# Reading a nanobody interface on a DinB family protein, one edit at a time

A tryptophan dominated this site. It sat in a loop of the target, next to a proline, and offered a broad aromatic face to any binder that could cover it. The target was a DinB family protein from Mycobacteriales, and the binder was a nanobody, a single antibody domain that makes contact largely through three loops, CDR1 to CDR3. Structures and outcomes alike were computed by a prediction model, and nothing was measured in the lab.

Target sequence: MADQEREDLISMLADQRDLFRITLRGIDDDQARKRTTVSELTLGGLLHHLISCERHWVTVLIERDENAAIDPARFEGEYAMAEGETVAGLLAEWDEVAAATAELIRTVDTLDTSVPTPTAPWSPERVWWTVRFTVLHILREIAHHSGHADIIREELDGANSTYSR

Starting nanobody: EVQLVESGGGLVQPGGSLRLSCTTSTSIFSRLILGWYRQAPGKQRELVASINQEGIAMYADSMKGRFTISRDNARNTVFLEMNNLTTEDTAVYYCNAFRFIGGGRFKLYWGQGTQVTVSS

Here is the predicted structure of the unmutated complex.
């Protein structure tokens, strides 16, 4: 259905990604790797995670694998900007993933379809989500970590996504 | 800090059984999700079994009911009972603990591993 709901989801995801991008304005790759709080989170690590998370959930929606299972060990480094990665390179990668998400939202038969989510040690029984719920979860991840990014960025130089709009 | 120490590995004939144990002294054992991984020579490390804080176990498909994971919170110990072993089960077995630490993040803790060898 080429309707307002699909366009709202696409627009809201794009807006939320743009708000997160504000926390990266004007910083270099060394700053992106810098720990500024009691947490080990960094701006670069959060960006890496958001890309990985969105790609993961898009894959779930495409493959619809009723046998999928998460191996927690494969997520070591999930919240780290690897040596050799750059903010510019990661942002370009995120643009590619974002395009795939938008295409999926535009072309899926219905947002109401339930798809299997992977099992995991923390969720050993398979849960089914609608396409709609899964897209909203991606949005939730970006918004949640935008709050973390604001705190990390504020400690670097006093900037944040709200103040800088 | 979580330090994990495995024991119970060794040499066993095909068809045999072994029981692996993993202990820790942490006060947060009951809040950990525990698991066993293995790595055979020349292969990628794979999850064998996990057991959550509520005692619900999950197994890799390839284990086919031959392996049982259990936990004893009073002794800070997680076990892997392995039955009907074959040479394909030869690997280093690693104890693992997983903990959510807020903000959607998590920590993984690894033991040093214990060798299991099934000789034909």
């Amino acid at each position: 259905m080429a309707d307002q709901e699909r366009e709202d989801l696409i627009s809201m995801l794009a807006d939320q990604r743009d708000l997160f991008r504000i926390t990266l304005r004007g910083i270099d790759d060394d700053q992106a790797r810098k720990r500024t709080t009691v947490s080990e989170l960094t701006l670069g690590g959060l960006l890496h995670h958001l890309i990985s998370c969105e790609r993961h959930w898009v894959t779930v929606l495409i493959e619809r694998d009723e046998n999928a299972a998460i191996d927690p060990a494969r997520f070591e480094g999930e919240y780290a900007m690897a040596e050799g990665e750059t903010v510019a390179g990661l942002l370009a990668e995120w643009d590619e993933v974002a395009a795939a998400t938008a295409e999926l939202i535009r072309t899926v038969d219905t947002l109401d379809t339930s798809v299997p989510t992977p099992t995991a040690p923390w969720s050993p029984e398979r849960v089914w989500w609608t396409v709609r719920f899964t897209v909203l979860h991606i949005l939730r991840e970006i918004a949640h970590h935008s709050g973390h990014a604001d705190i990390i960025r504020e400690e670097l130089d006093g900037a944040n996504s709200t103040y800088s709009r | 800090e979580v330090q994990l120490v495995e024991s119970g590995g060794g040499l066993v004939q095909p068809g045999g059984s072994l029981r692996l144990s993993c202990t820790t002294s942490t006060s947060i054992f009951s809040r950990l999700i525990l698991g066993w991984y293995r790595q055979a020579p020349g292969k990628q490390r794979e999850l064998v079994a996990s057991i959550n804080q509520e005692g619900i176990a999950m197994y890799a498909d390839s284990m086919k009911g031959r392996f049982t994971i259990s936990r004893d919170n009073a002794r800070n110990t997680v076990f892997l009972e392995m039955n009907n072993l074959t040479t394909e089960d030869t690997a280093v077995y690693y104890c693992n603990a997983f903990r959510f630490i807020g903000g959607g993040r998590f920590k993984l803790y690894w033991g040093q591993g214990t060798q299991v060898t099934v000789s034909s």

Residues are numbered sequentially along each chain, not by an antibody scheme. The tryptophan is the target's W122, and its neighbor is P121. In the starting design, the binder's I33, F98 and F100 packed against W122. Nearby, the binder's L108 and W110 lay along a helix carrying the target's P72, A73 and E76, and R105 reached toward Y79. Each variant below changed one residue of the running best, which at first was the starting design.

1. Variant 1 tested I33→Y in CDR1. When introduced into this binder, the edit was predicted to improve binding, so it was carried forward. The old isoleucine packed on the target's P121 and W122, and the new tyrosine covered the same two residues. A likely reason is that an aromatic ring suits a proline and a tryptophan better than a branched aliphatic chain does.

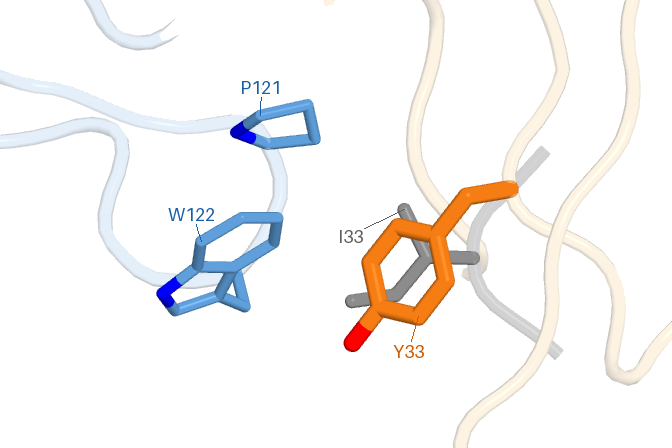
Close-up of I33→Y beside the target's P121 and W122, with the old side chain in gray, the new one in orange and the target's residues in blue. These views use one predicted model apiece and draw its polar contacts as dashes; only those that persist from model to model count as bonds in the text.

2. Variant 2 tested L108→F in CDR3. Once phenylalanine was in the sequence, predicted affinity was higher than the running best, and the edit was kept. Leucine had rested on the target's E76 alone, whereas phenylalanine reached P72, A73, F75 and E76. The larger side chain probably helped by covering more of this mostly nonpolar patch.

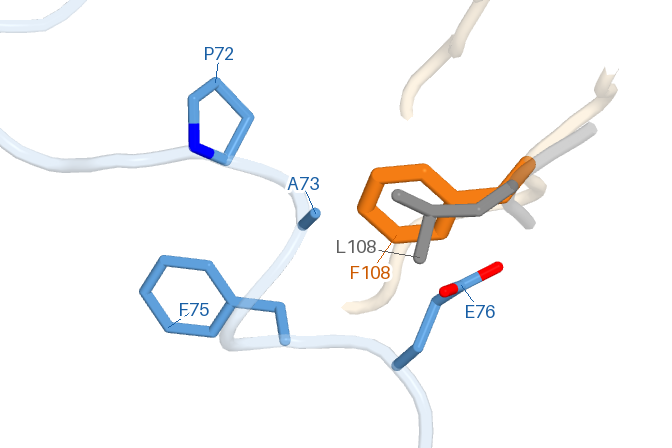
Close-up of L108→F beside the target's P72, A73, F75 and E76.

3. Variant 3 tested F98→N in CDR3. In silico, the edit lowered affinity by a large margin, and it was dropped. F98 had packed on the target's P72, P121 and W122; asparagine kept only a faint touch on P72. A small polar side chain is a plausible poor match for these nonpolar neighbors. The salt bridge between the binder's R45 and the target's E76 also disappeared, and its share of the loss cannot be separated.

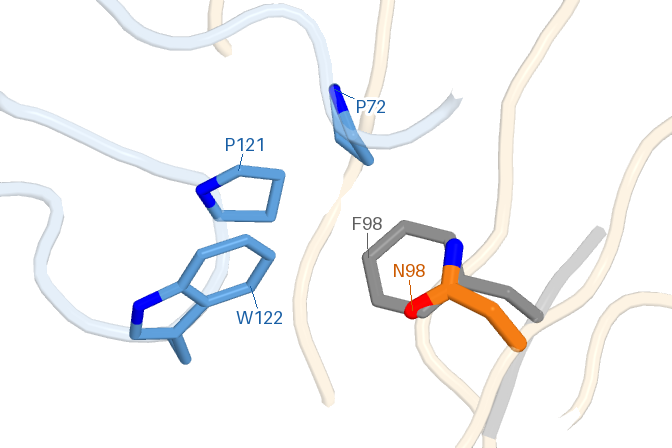
Close-up of F98→N beside the target's P72, P121 and W122.

4. Variant 4 tested G103→P in CDR3. Scoring suggested essentially unchanged binding, so the running best stayed in place. The backbone of G103 had hydrogen-bonded to the target's Y79, and proline left only a slight contact there. F98 also lost its packing on P121. Since the prediction hardly moved, the backbone bond may contribute little.

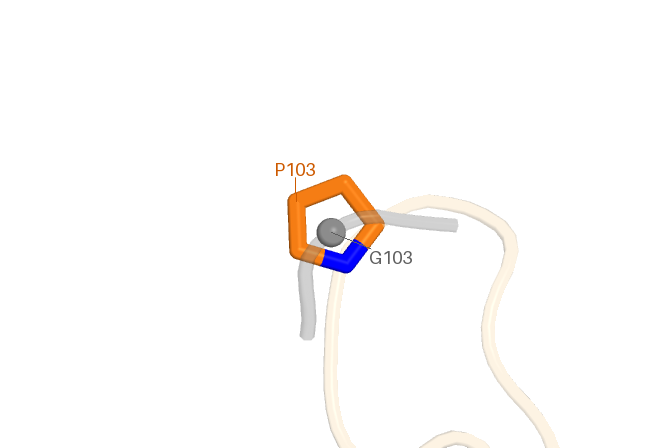
Close-up of G103→P, with no target residue close enough to be drawn.

5. Variant 5 tested F106→D in CDR3. For predicted binding to the target, the edit was very harmful, and it was not kept. F106 had packed on the target's F75 and W122, while aspartate held no lasting contact with the target. A charged side chain probably fits poorly beside two aromatic residues. The R45 salt bridge to E76 was lost as well, and the packing of M58 and F98 shifted around P121 and P124.

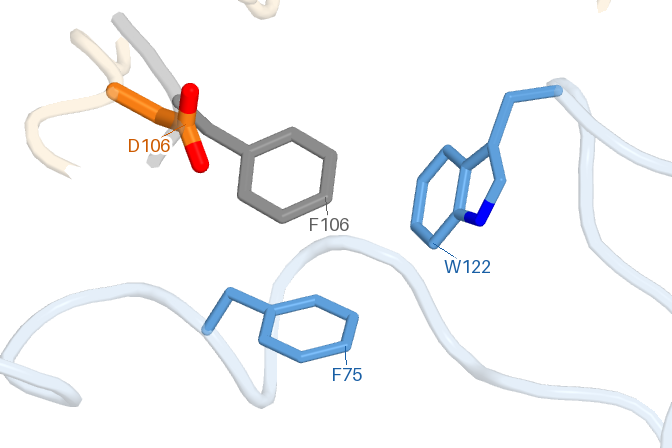
Close-up of F106→D beside the target's F75 and W122.

6. Variant 6 tested Q53→P in CDR2. The edit appeared to have no real effect on predicted binding, and the running best was unchanged. Neither the glutamine nor the proline made a stable contact with the target. That fits a position lying outside the working interface.

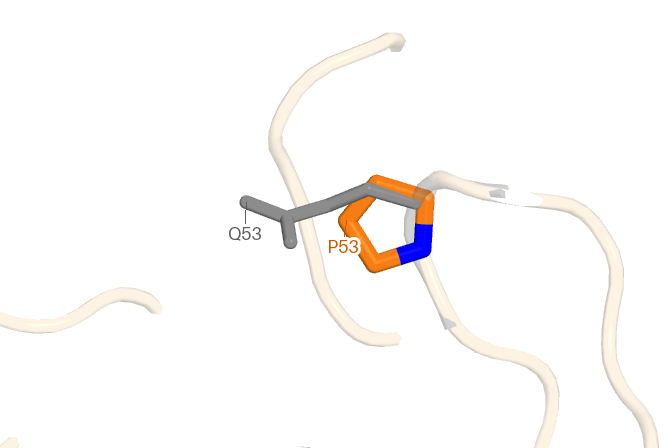
Close-up of Q53→P, with no target residue close enough to be drawn.

7. Variant 7 returned to CDR1 with Y33→V. When introduced into this binder, valine was predicted to impair binding severely, and it was rejected. Tyrosine had packed on both P121 and W122 of the target; valine kept P121 but lost W122. The smaller, nonaromatic side chain probably left the tryptophan poorly covered. M58 gained packing on P121, which did not make up the difference.

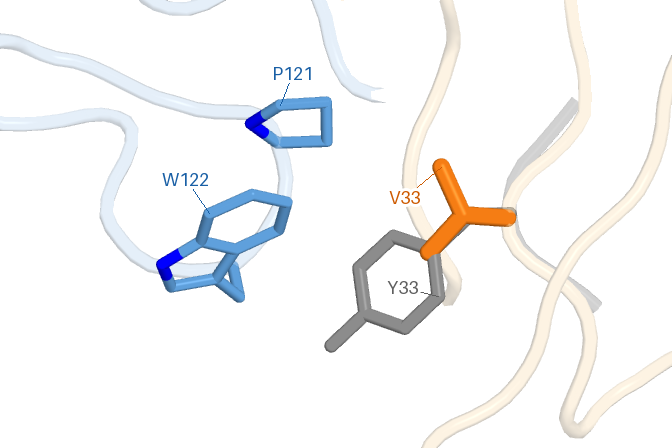
Close-up of Y33→V beside the target's P121 and W122.

8. Variant 8 tested Y33→F, which removes only the hydroxyl group. Once phenylalanine was in the sequence, predicted affinity was about the same, so tyrosine stayed. Both side chains packed on the target's P121 and W122. The ring therefore seems to matter more than the hydroxyl. The backbone bond from G103 to Y79 was lost here too, again without a clear cost.

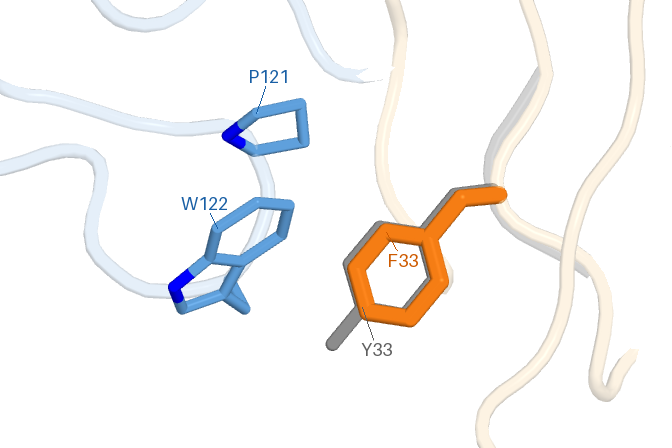
Close-up of Y33→F beside the target's P121 and W122.

9. Variant 9 tested R31→K in CDR1. In silico, the edit left affinity about where it was, and arginine was retained. Neither side chain held a stable contact with the target, and both carry a positive charge. With so little changed, a flat result is unsurprising.

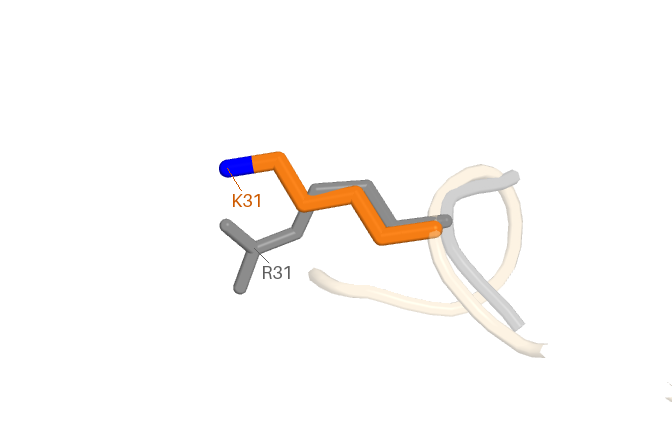
Close-up of R31→K, with no target residue close enough to be drawn.

10. Variant 10 tested F98→Y in CDR3. Scoring suggested roughly unchanged binding, and the running best stood. Tyrosine still packed on the target's P72 and W122, though not on P121. M58 exchanged packing on P124 for packing on P121, and the G103 backbone bond to Y79 was lost. Keeping an aromatic ring here was probably what mattered, given how poorly asparagine fared.

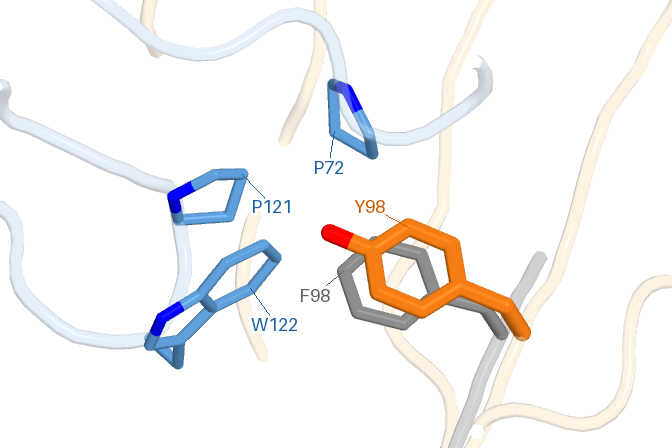
Close-up of F98→Y beside the target's P72, P121 and W122.

11. Variant 11 tested Y33→N in CDR1. For predicted binding, the edit was harmful, and it was set aside. Asparagine only grazed the target's P121 and no longer packed on W122, and the G103 backbone bond to Y79 was gone. Losing the aromatic ring is the likeliest cause. The contacts do not explain why valine, which kept more packing, was predicted to do worse still.

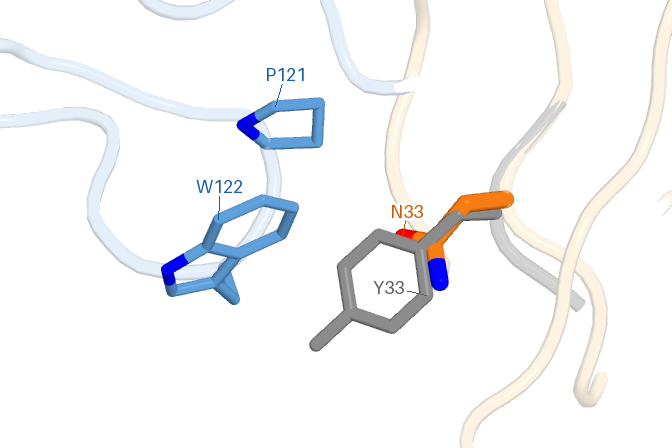
Close-up of Y33→N beside the target's P121 and W122.

12. Variant 12 tested F106→P in CDR3. The edit appeared to improve predicted binding, and proline became part of the running best. F106 had packed on the target's F75 and W122; P106 packed on Y79 instead. Alongside this, the binder's R105 and K107 both formed salt bridges with the target's E40. Proline's rigidity may have favored a loop shape that allowed these pairings, although packing of F98 on P121 and of F108 on F75 was given up.

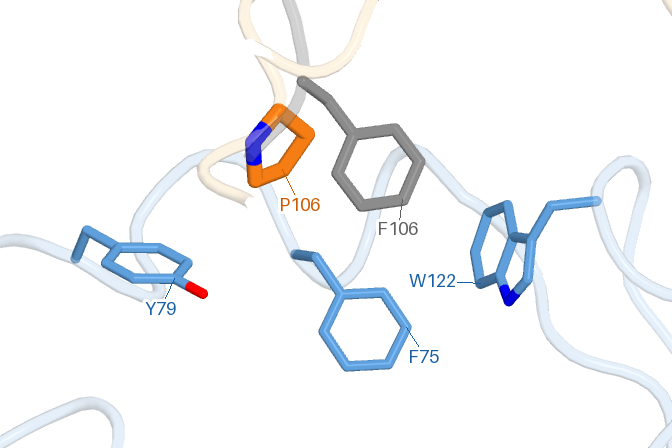
Close-up of F106→P beside the target's F75, Y79 and W122.

13. Variant 13 tested Y33→G in CDR1. When introduced into this binder, glycine was predicted to impair binding severely, and it was discarded. With no side chain to cover P121 or W122, position 33 lost its stable target contacts, and the whole predicted pose shifted. Y37 lost its hydrogen bonds to the target's D71 and to the backbone of A73. The missing ring is a likely trigger, but the shift blurs any finer account.

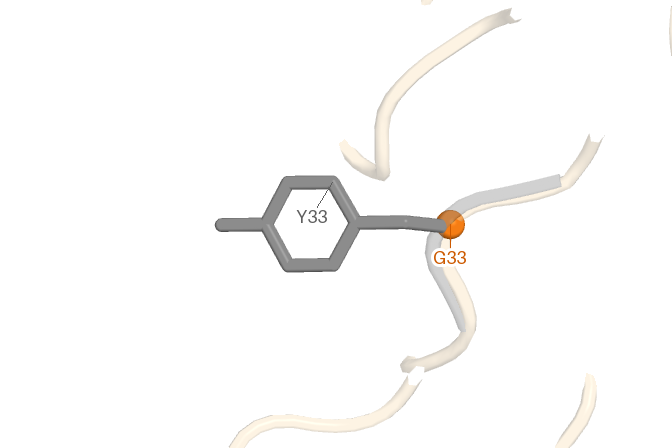
Close-up of Y33→G, with the old binder laid onto the new pose and no target residue close enough to be drawn.

14. Variant 14 tested I101→H in CDR3. Once histidine was in the sequence, predicted affinity was about the same, and isoleucine remained. I101 had made only marginal contact with the target's E40, and histidine made no lasting contact at all. There was little to lose at this position, which probably explains the result.

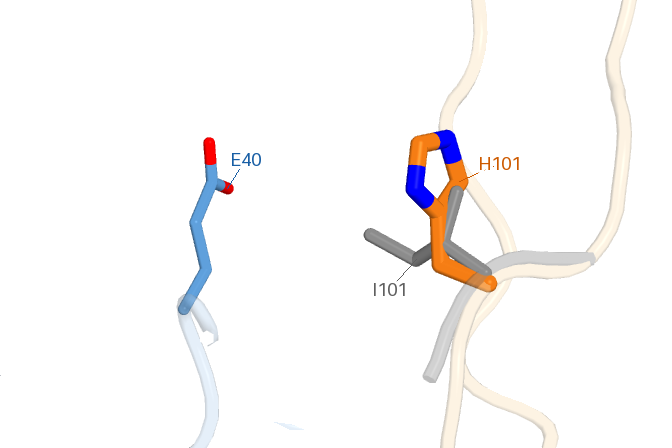
Close-up of I101→H beside the target's E40.

15. Variant 15 tested F108→N in CDR3. In silico, the edit lowered affinity by a wide margin, and phenylalanine was kept. F108 had packed on the target's P72, A73 and E76, and asparagine left only weak contact with all three. The smaller, polar side chain probably could not replace the ring's nonpolar cover. The G103 backbone bond to Y79 was also lost.

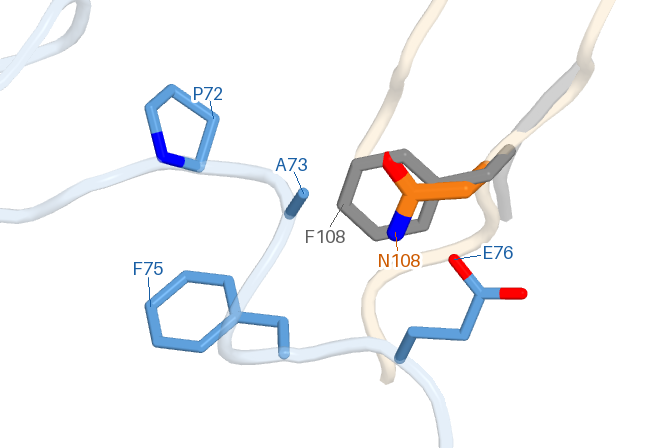
Close-up of F108→N beside the target's P72, A73, F75 and E76.

16. Variant 16 tested N52→D in CDR2. Scoring suggested poorer binding, and asparagine stayed. The side chain of N52 had packed on the target's P121 and hydrogen-bonded to its backbone; aspartate lost that bond and scarcely met P121. Swapping a neutral amide for a negative charge is the likely reason. F98 regained packing on P121, while the G103 backbone bond to Y79 was lost.

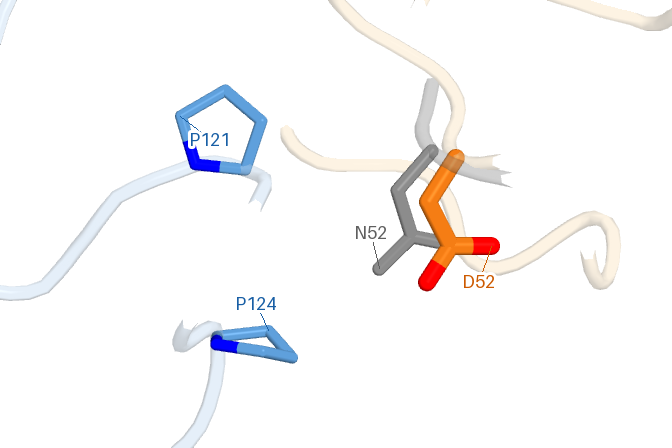
Close-up of N52→D beside the target's P121 and P124.

17. Variant 17 tested P106→W in CDR3. For predicted binding, the edit was harmful, and proline was retained. Tryptophan actually packed on more of the target, reaching F75, Y79 and W122, and F108 regained F75. The backbone bond to Y79 moved from G103 to G104. The contacts alone do not explain the decline; losing proline's rigidity is one possible reason.

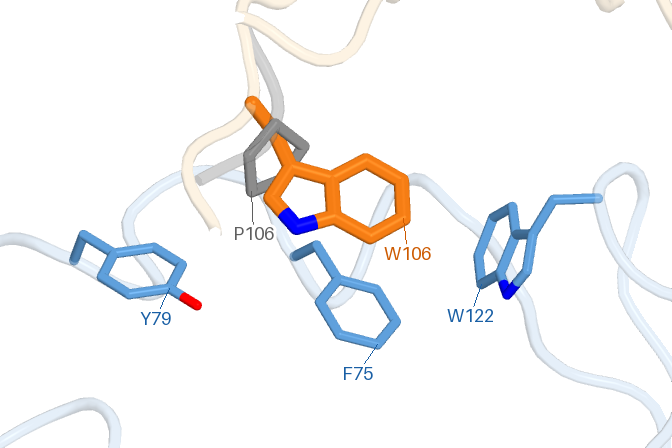
Close-up of P106→W beside the target's F75, Y79 and W122.

The overall best was therefore variant 12, which combined I33→Y, L108→F and F106→P. It was predicted to bind far better than the starting design.

Best design: EVQLVESGGGLVQPGGSLRLSCTTSTSIFSRLYLGWYRQAPGKQRELVASINQEGIAMYADSMKGRFTISRDNARNTVFLEMNNLTTEDTAVYYCNAFRFIGGGRPKFYWGQGTQVTVSS

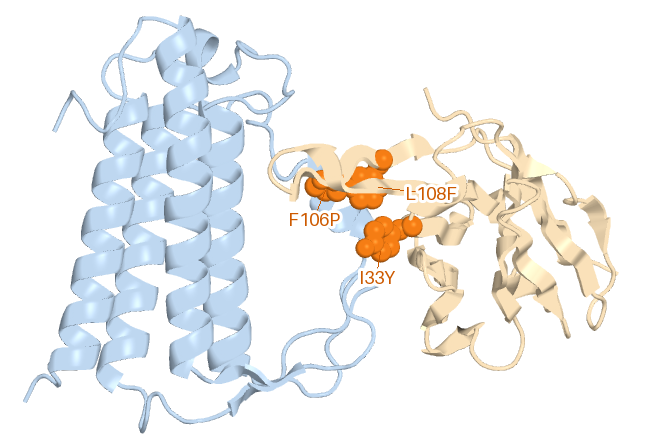
The whole final complex, with the target in pale blue, the binder in pale orange and the side chains that differ from the start shown as orange spheres.

What does this target want from a binder? The predictions favor aromatic cover over the W122 loop. At position 33, tyrosine and phenylalanine were nearly interchangeable, while isoleucine, valine, asparagine and glycine all fared worse. At position 98, phenylalanine and tyrosine were again equivalent, and asparagine was very costly.

Along the helix bearing P72, A73 and E76, the predictions favor phenylalanine at position 108 over leucine, and strongly over asparagine. At position 106 they favor proline over phenylalanine, tryptophan and aspartate. The salt bridges from R105 and K107 to E40 arrived with that proline, but neither was tested separately, so their value remains uncertain. In CDR2, asparagine at position 52 is worth keeping for its bond to the backbone of P121.

The things to avoid are small or polar replacements at the aromatic positions 33, 98 and 108, and aspartate at 52 or 106. More contact is not automatically better, as tryptophan at 106 showed. The backbone bond from G103 to Y79 seems dispensable, since three variants lost it with little predicted change. Positions 31, 53 and 101 tolerated the single edits tried there, which makes them quieter places to change than the aromatic core.